# Designing a nanobody against a bacterial ATPase

The target is an ATPase from a Clostridiales bacterium, possibly just one domain of it.

Target sequence: MKVRKRNGSIQAFSIDKIRLTLECISDDLNQPLTGSDLSLLTEEIERKVIQTGKSIIDSAEIKKIVVEVLEKLGFKRIAKAYDEFDKSKY

Starting nanobody: EVQLVESGGGLVQPGGSLRLSCAASGYTRMILSRGWYRQAPGKGREFVAAIDWDGDTKYADSVKGRFTISRDNSKNTVYLQMNSLRAEDTAVYYCAARRFTKKRPGYWGQGTQVTVSS

In silico complex, binder last:
């Protein structure tokens, strides 16, 4: 499975990149996720991404999935920060 | 804590090239992006280029096609290849790093002078 980034580039899907992003955001918010939380979150996110059935998925769709899973599991501050996360800012 | 150290500045003629380096040390895990800003005398600091943790790049319009940002993760170092240099590129160039949840860079190097002069 591949991911189409905002700039049009194509990269392999990596659940490990999502896990690292969640770790970094949660640490920056002083609400660190436990290893158990991270495993549960990443398993559910990966399942939903695979369930799309797509060979190439837009990074925006992955972001929506991540935010949805975080909200479902009660991590609303982290979900908001993930949603507001903008790599284009400098 | 993160420390950034620039190198590679100098004096060059118009049309010449320079390569700047920025070595990072300390706790760099939470760094979303690293990049370059520049400041000419009497002017504000302006964005030049950045590369994020995924390898995506962004450039100011004034440098597109002339400057290339790259990285070497094994050396924890970011590079700025500056080609076709012009007098208006003369400035102090600062390496900068931005954390995931911050909208602006929070870590800065001391700067390296680039002077483009005949």
């Amino acid at each position: 499975m591949k991911v189409r980034k905002r700039n049009g580039s194509i990269q392999a899907f990596s659940i490990d990149k999502i896990r690292l992003t969640l770790e970094c955001i949660s640490d920056d918010l002083n609400q660190p996720l436990t290893g158990s939380d991270l495993s549960l979150l990443t398993e559910e996110i990966e399942r939903k991404v695979i369930q799309t059935g797509k060979s190439i998925i837009d990074s925006a769709e992955i972001k929506k999935i991540v935010v949805e899973v975080l909200e479902k599991l009660g991590f609303k501050r982290i979900a908001k920060a993930y949603d507001e996360f903008d790599k284009s800012k400098y | 804590e993160v420390q950034l150290v620039e190198s590679g500045g100098g004096l060059v003629q118009p049309g010449g090239s320079l390569r700047l380096s920025c070595a990072a040390s300390g706790y760099t895990r939470m760094i979303l992006s690293r990049g370059w800003y520049r400041q000419a005398p009497g002017k504000g600091r302006e964005f030049v280029a950045a590369i994020d943790w995924d390898g995506d790049t962004k450039y100011a319009d004034s440098v597109k096609g002339r400057f290339t940002i790259s990285r070497d993760n094994s050396k924890n170092t970011v590079y700025l290849q500056m080609n076709s240099l012009r007098a208006e590129d003369t400035a102090v160039y600062y390496c900068a790093a931005r954390r995931f949840t911050k909208k602006r860079p929070g870590y800065w190097g001391q700067g390296t002078q680039v002077t483009v002069s005949s």

The site is largely helical. It includes a target stretch from Lys17 to Leu29, with hydrophobic residues beside the acidic pair Asp27 and Asp28, and the chain's end, with Phe85, Lys87 and Tyr90.

All structures and binding effects here are computed, not measured, and may be mistaken. Numbering is sequential along each chain, not by an antibody scheme. Each step modifies the best design so far, called the reference, and replacements always concern the binder.

## 1. Leu32Tyr/Arg98Ile/Phe100Ile

In CDR1, Leu32 lies against target Phe85 and Lys87. In CDR3, Arg98 hydrogen-bonds to the target backbone at Asp86 and Lys89, while Phe100 rests on target Cys24, Ile25 and Phe85. Relative to the starting design, these replacements seem to favor complex formation, and the variant becomes the reference.

The binder shifts: Tyr32 meets target Lys87, Ile98 meets Tyr90, and Ile100 covers Leu20, Thr21 and Cys24. Better hydrophobic fit may explain the gain, though no single replacement can be credited.

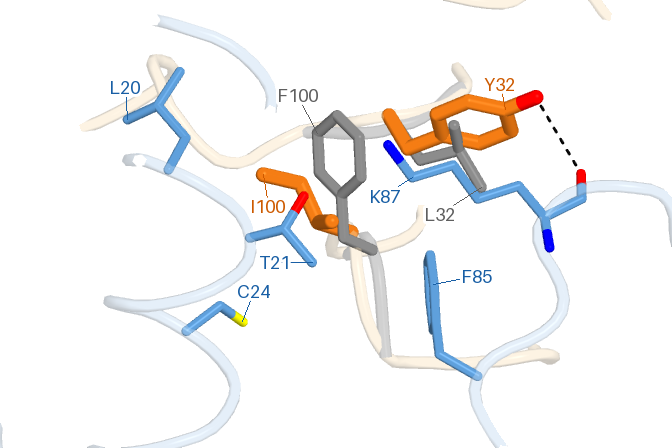
Phe100Ile and Leu32Tyr near target Leu20, Cys24 and Lys87, with the old binder laid onto the new pose (old side chains gray, new orange, target blue). In every panel, a dashed line is a polar contact in that particular model; only those that persist from model to model count as bonds in the text.

## 2. Ile100Val

Binder Ile100 sits on the target helix at Leu20, Thr21 and Cys24. With valine there, the binder should bind far less avidly than the reference, so isoleucine stays.

No reliable pose emerges. Valine is also branched and nonpolar but has one carbon fewer, which suggests that this patch needs filling closely.

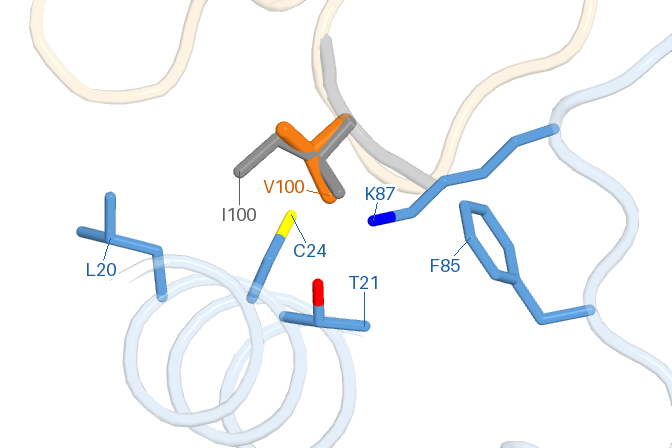
Ile100Val laid onto the earlier pose, near target Leu20, Thr21 and Cys24.

## 3. Trp53Glu/Lys58Val/Thr101Ile

In CDR2, Trp53 leans on target Lys17, and Lys58 touches target Tyr90 and hydrogen-bonds to its backbone. Thr101 contacts target Cys24, Ile25 and Phe85 and hydrogen-bonds to Asp28. The replacements leave the predicted hold about as it was, and the reference stands.

In a shifted pose, Glu53 only grazes target Lys17, Val58 touches Tyr90 without the hydrogen bond, and Ile101 lies on Ile25, Asp28 and Phe85. Binder Ser33 and Ala50 gain contact with target Tyr90, perhaps offsetting the losses.

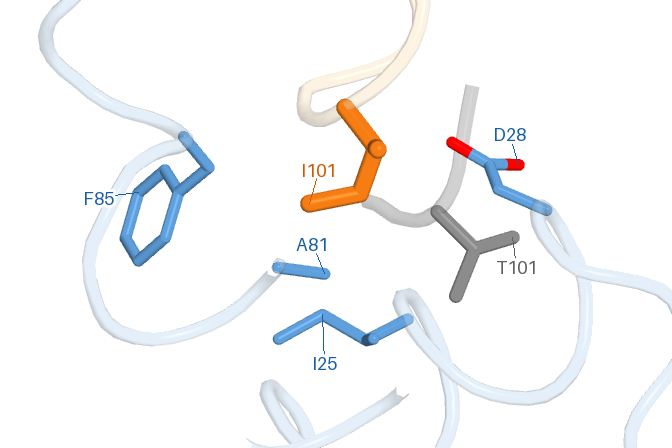
Thr101Ile near target Ile25, Asp28 and Phe85, with the old binder laid onto the new pose.

## 4. Tyr32Trp/Lys103His

Binder Tyr32 rests against target Lys87, while Lys103 in CDR3 only brushes target Lys89 and Tyr90. This pair seems to disfavor complex formation relative to the reference and is dropped.

The model cannot place the variant with confidence. Tryptophan may be too bulky at 32, although histidine could also contribute.

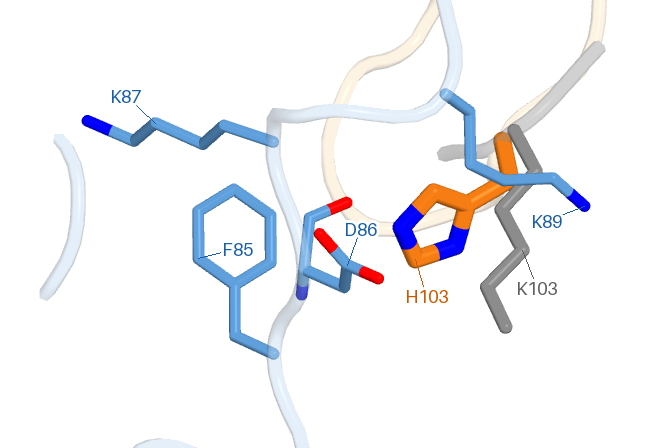
Lys103His laid onto the earlier pose, near target Phe85, Lys87 and Lys89.

## 5. Ala50Phe/Asp52Asn/Arg99Phe

In CDR2, Ala50 has no lasting contact and Asp52 scarcely reaches target Lys5. In CDR3, Arg99 forms a salt bridge with target Asp28. The variant should bind much less avidly than the reference, which is retained.

Its placement is uncertain. Phenylalanine cannot replace arginine's charge pairing, a plausible cause, but added bulk at 50 or the lost charge at 52 may matter too.

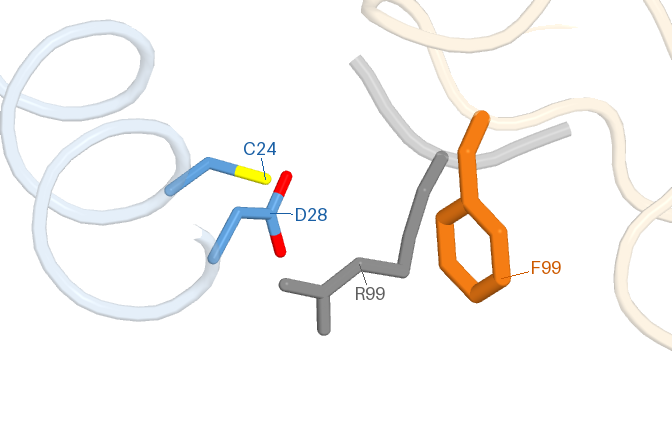
Arg99Phe laid onto the earlier pose, near target Cys24 and Asp28.

## 6. Asp54Gly/Ile100Asn

Asp54 in CDR2 pairs with target Lys5 and Lys17 and touches Gln11; binder Ile100 covers target Leu20, Thr21 and Cys24. These replacements leave the computed hold far looser than the reference's, and neither is kept.

No dependable complex is modelled. Glycine removes a charge partner, and asparagine brings a polar amide to a largely nonpolar patch. Either could be costly.

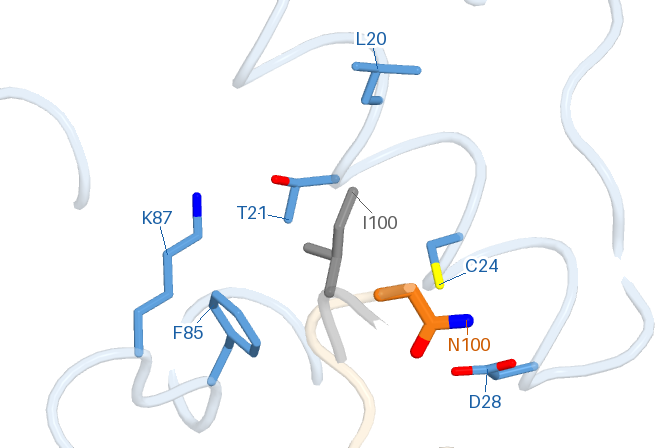
Ile100Asn laid onto the earlier pose, near target Leu20, Thr21 and Cys24.

## 7. Ala50Gln/Lys58Tyr

Binder Ala50 makes no stable contact, while Lys58 lies along target Tyr90 and hydrogen-bonds to its backbone. The pair seems to strongly disfavor complex formation, so the reference remains.

The pose is unresolved. Since valine at 58 is tolerated in step 3, crowding by the larger side chains seems likelier than simple loss of lysine's hydrogen bond.

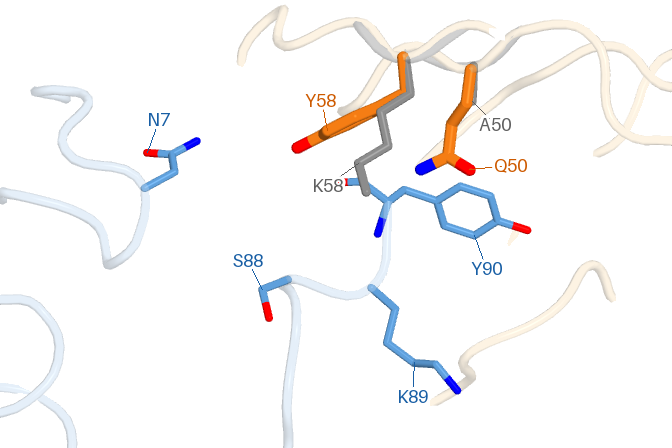
Lys58Tyr and Ala50Gln laid onto the earlier pose, near target Ser88, Lys89 and Tyr90.

## 8. Tyr27Phe/Pro105Ala

Tyr27 in CDR1 just reaches target Glu23, and Pro105 in CDR3 has no persistent contact. This variant should bind less avidly than the reference and is set aside.

Neither new residue engages the target steadily, yet the binder moves. Its Met30 leaves target Glu23 and Cys24, while its Arg29 trades Leu20 for a salt bridge with Asp27. The contacts offer no clear explanation; loop shape may be involved.

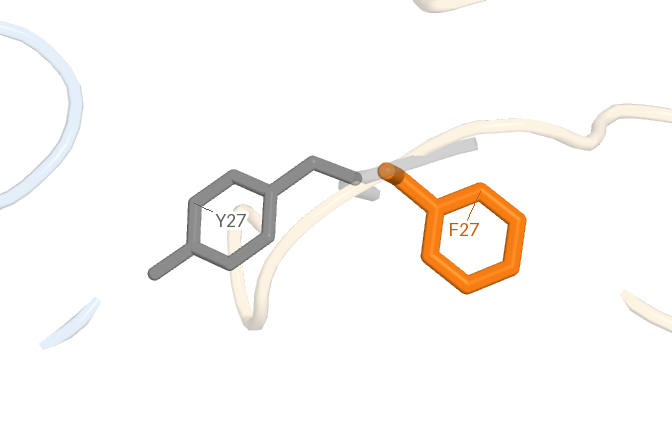
Tyr27Phe, with the old binder laid onto the new pose and no target residue close enough to draw.

## 9. Thr101His/Lys103Pro

Binder Thr101 touches target Cys24, Ile25 and Phe85 and hydrogen-bonds to Asp28. Lys103 skims target Lys89 and Tyr90. The replacements leave the predicted hold tighter, giving a new reference.

His101 keeps the hydrogen bond and lies on target Ile25, Asp28 and Phe85, while Pro103 hardly touches Tyr90. Binder Asp56 gains hydrogen bonds to target Asn7 and Ser9. Proline may stiffen CDR3 or remove repulsion near target Lys89, but its effect is not isolated.

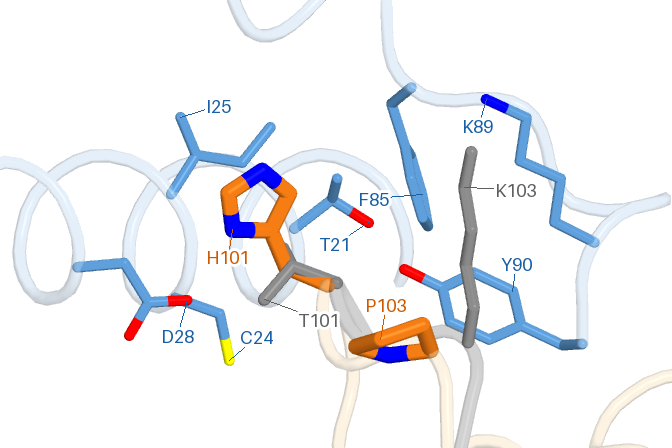
Thr101His and Lys103Pro near target Ile25, Asp28, Phe85 and Tyr90.

## 10. Trp53Arg/Asp54Ile/Asp56Tyr

In CDR2, Trp53 contacts target Lys17, Asp54 forms salt bridges with Lys5 and Lys17, and Asp56 hydrogen-bonds to Asn7 and Ser9. Relative to the reference, the combination seems to heavily disfavor complex formation and is discarded.

No convincing pose is found. Removing both acids and adding arginine makes the loop more positive, which probably suits the target's lysines poorly.

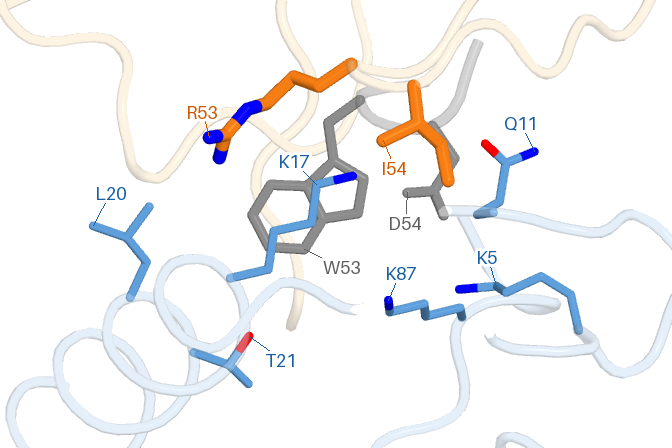
Asp54Ile and Trp53Arg laid onto the earlier pose, near target Lys5, Gln11 and Lys17.

## 11. Trp53Leu

Binder Trp53 lies against target Lys17, with a backbone hydrogen bond between them. With leucine, the binder should bind more avidly than the reference, and it takes over that role.

Leu53 settles on target Leu20 and Cys24 as the pose shifts. Binder Arg29 gains a salt bridge with target Asp27, while Asp54 loses its bridge to Lys5. A compact aliphatic side chain probably fits this helix face better than the broad indole.

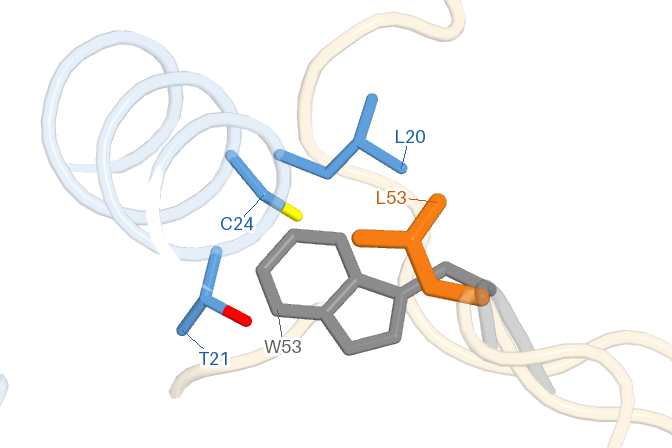
Trp53Leu near target Leu20, Thr21 and Cys24, with the old binder laid onto the new pose.

## 12. Asp52Glu/His101Thr

Binder Asp52 now forms a salt bridge with target Lys87, and His101 touches and hydrogen-bonds to target Asp28. The replacements leave the modelled hold far tighter, and both enter the reference.

Glu52 keeps the bridge. Thr101 hydrogen-bonds to target Asp28 through side chain and backbone, and reaches Leu29. Binder Ser33 gains contact with target Tyr90, and Lys58 bonds to the Lys87 backbone. Glutamate's reach and threonine's compactness may both suit the shifted pose.

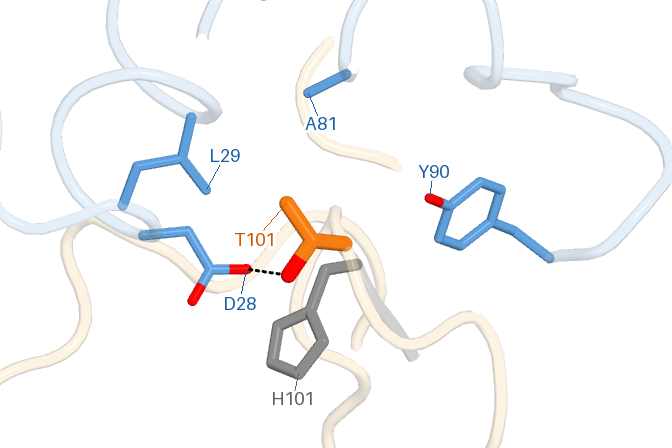
His101Thr near target Asp28, Leu29 and Ala81.

## 13. Ile98Arg/Ile100Phe

Binder Ile98 rests on target Tyr90. Ile100 now sits among target Cys24, Ile25, Asp28 and Phe85, with backbone hydrogen bonds to Asp28 and Tyr90. Restoring the starting residues seems to strongly disfavor complex formation, so the reference keeps both isoleucines.

Arg98 moves to target Phe85, and Phe100 spreads toward Thr21, Ala81 and Tyr82. These residues, along with binder Tyr32 and Ser33, all lose target Tyr90. The bulkier pair probably disrupts packing around that ring.

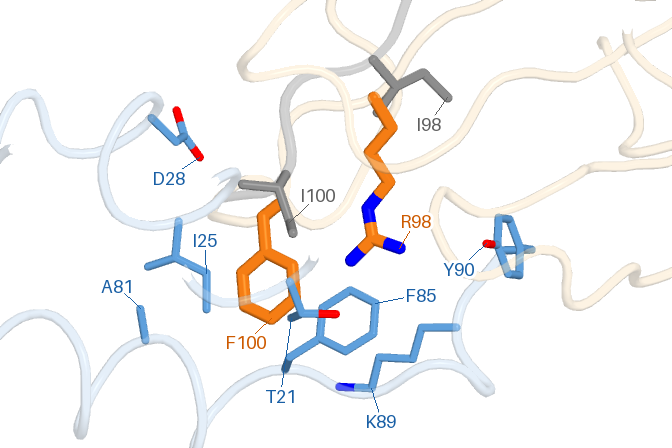
Ile100Phe and Ile98Arg near target Ile25, Phe85 and Tyr90.

## 14. Thr101Asp/Lys102Gly

Binder Thr101 hydrogen-bonds to target Asp28 and touches Leu29; neighboring Lys102 makes no steady contact. The variant should bind far less avidly than the reference and is not adopted.

The model finds no settled arrangement. Aspartate would likely repel target Asp28, unlike the threonine, isoleucine and histidine seen here earlier, and glycine may loosen the loop.

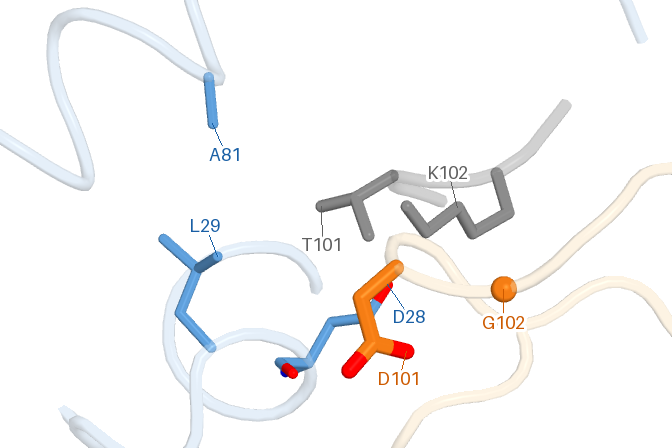
Thr101Asp and Lys102Gly laid onto the earlier pose, near target Asp28 and Leu29.

## 15. Tyr32His/Ile98Leu/Arg99Phe

Binder Tyr32 lies against target Phe85 and Tyr90 and hydrogen-bonds to Lys87. Ile98 also touches target Tyr90, and Arg99 pairs with Asp28. The replacements leave the predicted hold much looser, so the reference is unchanged.

No pose can be trusted. As in step 5, losing arginine's salt bridge is a suspect, but so is altered packing around target Tyr90.

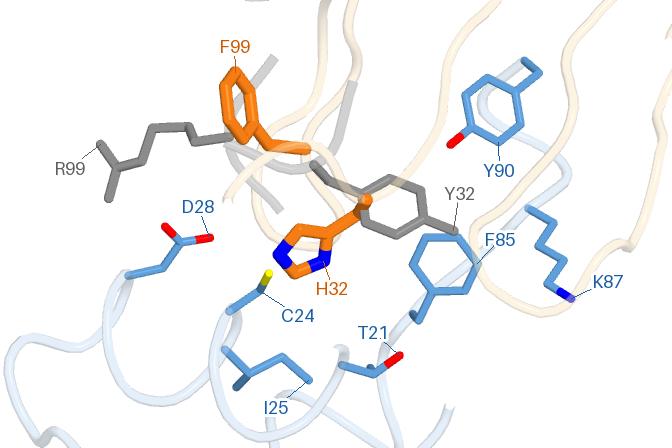
Tyr32His and Arg99Phe near target Asp28, Phe85, Lys87 and Tyr90.

## 16. Arg29Leu

Arg29 in CDR1 lies against target Asp27 and forms a salt bridge with it. Relative to the reference, leucine seems to sharply disfavor complex formation, and arginine stays.

The variant has no well-defined pose. Leucine offers the carboxylate neither charge nor hydrogen bonds, so this lone replacement suggests that the bridge matters.

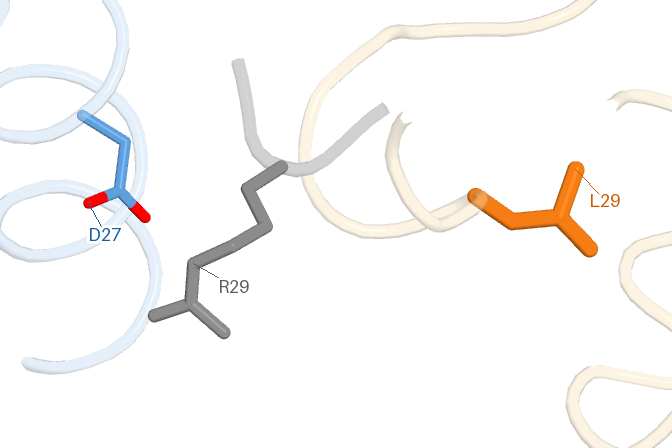
Arg29Leu laid onto the earlier pose, beside target Asp27.

## 17. Glu52Asp/Arg99His

Binder Glu52 pairs with target Lys87, and Arg99 with target Asp28. The variant should bind much less avidly than the reference, which again stands.

Asp52 preserves its salt bridge, but His99 offers target Asp28 only packing and a hydrogen bond. Binder Lys58 also loses its bond to the target Lys87 backbone. Mostly neutral histidine and shorter aspartate could each be responsible.

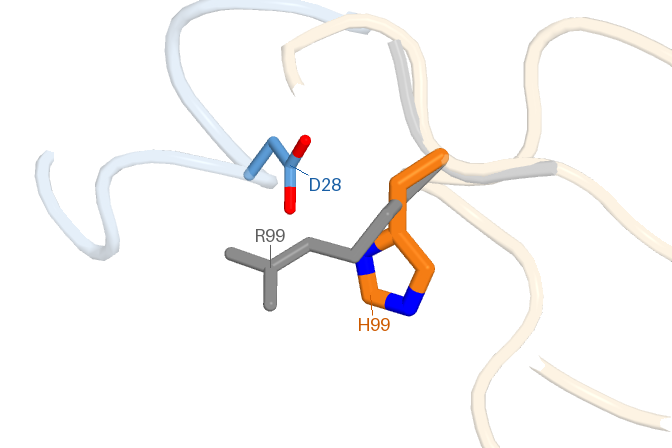
Arg99His beside target Asp28.

## 18. Ile31Val/Tyr32Arg/Ile100Tyr

Ile31 in CDR1 only grazes target Cys24. Binder Tyr32 engages target Phe85, Lys87 and Tyr90, and Ile100 nestles among Cys24, Ile25, Asp28 and Phe85. These replacements leave the computed hold far looser than the reference's and are abandoned.

No credible placement results. Arginine may repel target Lys87, and tyrosine may overfill the space isoleucine occupies.

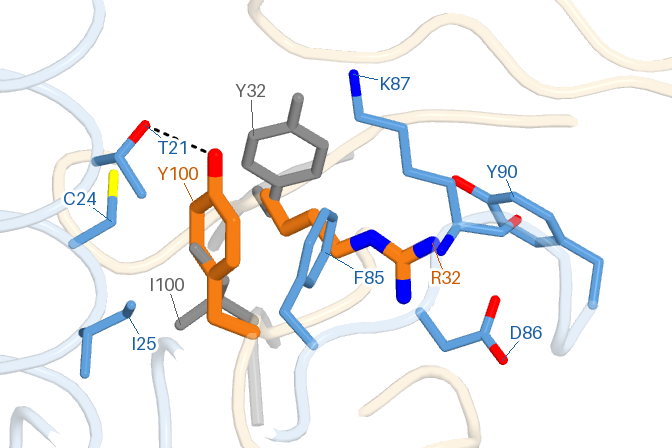
Ile100Tyr and Tyr32Arg near target Ile25, Phe85, Lys87 and Tyr90.

## 19. Ile31Val/Leu53Glu

Binder Ile31 hardly contacts target Cys24, whereas Leu53 rests on Leu20 and Cys24. The pair seems to greatly disfavor complex formation, so the reference is kept.

The pose is again uncertain. Glutamate at 53 is tolerated in step 3, where it lies near target Lys17, but here it would face a nonpolar patch. Valine's share is unknown.

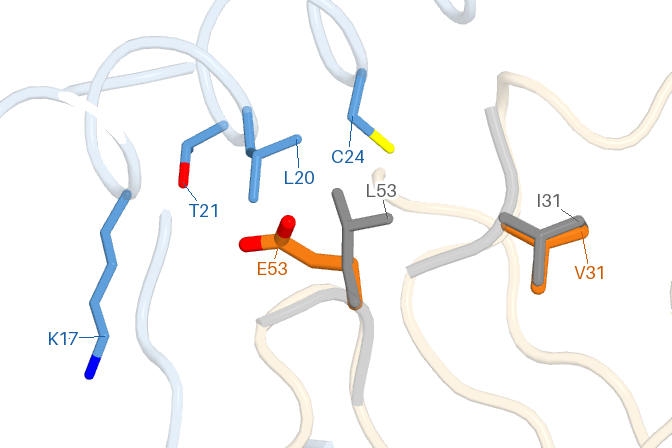
Leu53Glu and Ile31Val laid onto the earlier pose, near target Lys17, Leu20 and Cys24.

## What this target wants from a binder

The best design comes from step 12 and carries Leu32Tyr/Asp52Glu/Trp53Leu/Arg98Ile/Phe100Ile/Lys103Pro. It is predicted to bind far better than the starting nanobody, with a confidently modelled interface.

Final sequence: EVQLVESGGGLVQPGGSLRLSCAASGYTRMIYSRGWYRQAPGKGREFVAAIELDGDTKYADSVKGRFTISRDNSKNTVYLQMNSLRAEDTAVYYCAAIRITKPRPGYWGQGTQVTVSS

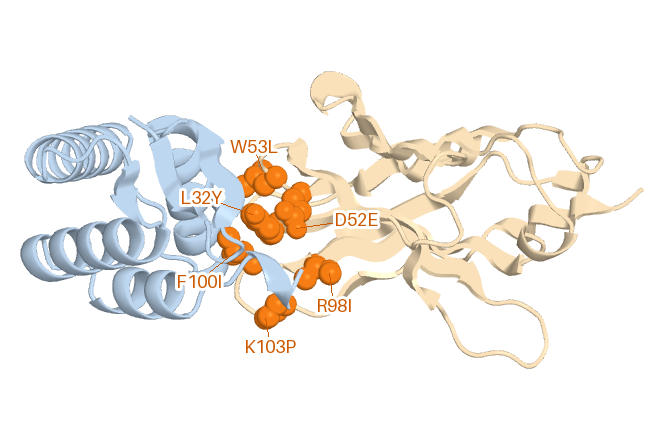
The final complex, with the target pale blue, the binder pale orange, and side chains that differ from the start as orange spheres.

The predictions favor a closely fitted hydrophobic center: binder Leu53 on target Leu20 and Cys24, Ile100 among target Cys24, Ile25 and Phe85, and Tyr32 and Ile98 against target Tyr90.

Around it, they favor complementary polar groups. Binder Arg29 and Arg99 meet target Asp27 and Asp28, Thr101 adds hydrogen bonds to Asp28, and binder Glu52, Asp54 and Asp56 converge on target Lys87.

Single replacements support Arg29, Leu53 and Ile100 most directly; the other preferences rest on combinations and modelled contacts. The predictions argue against shrinking, enlarging or adding polarity to binder Ile100, removing either arginine's charge, stripping the acids from CDR2, and placing like charges beside target Asp28 or Lys87.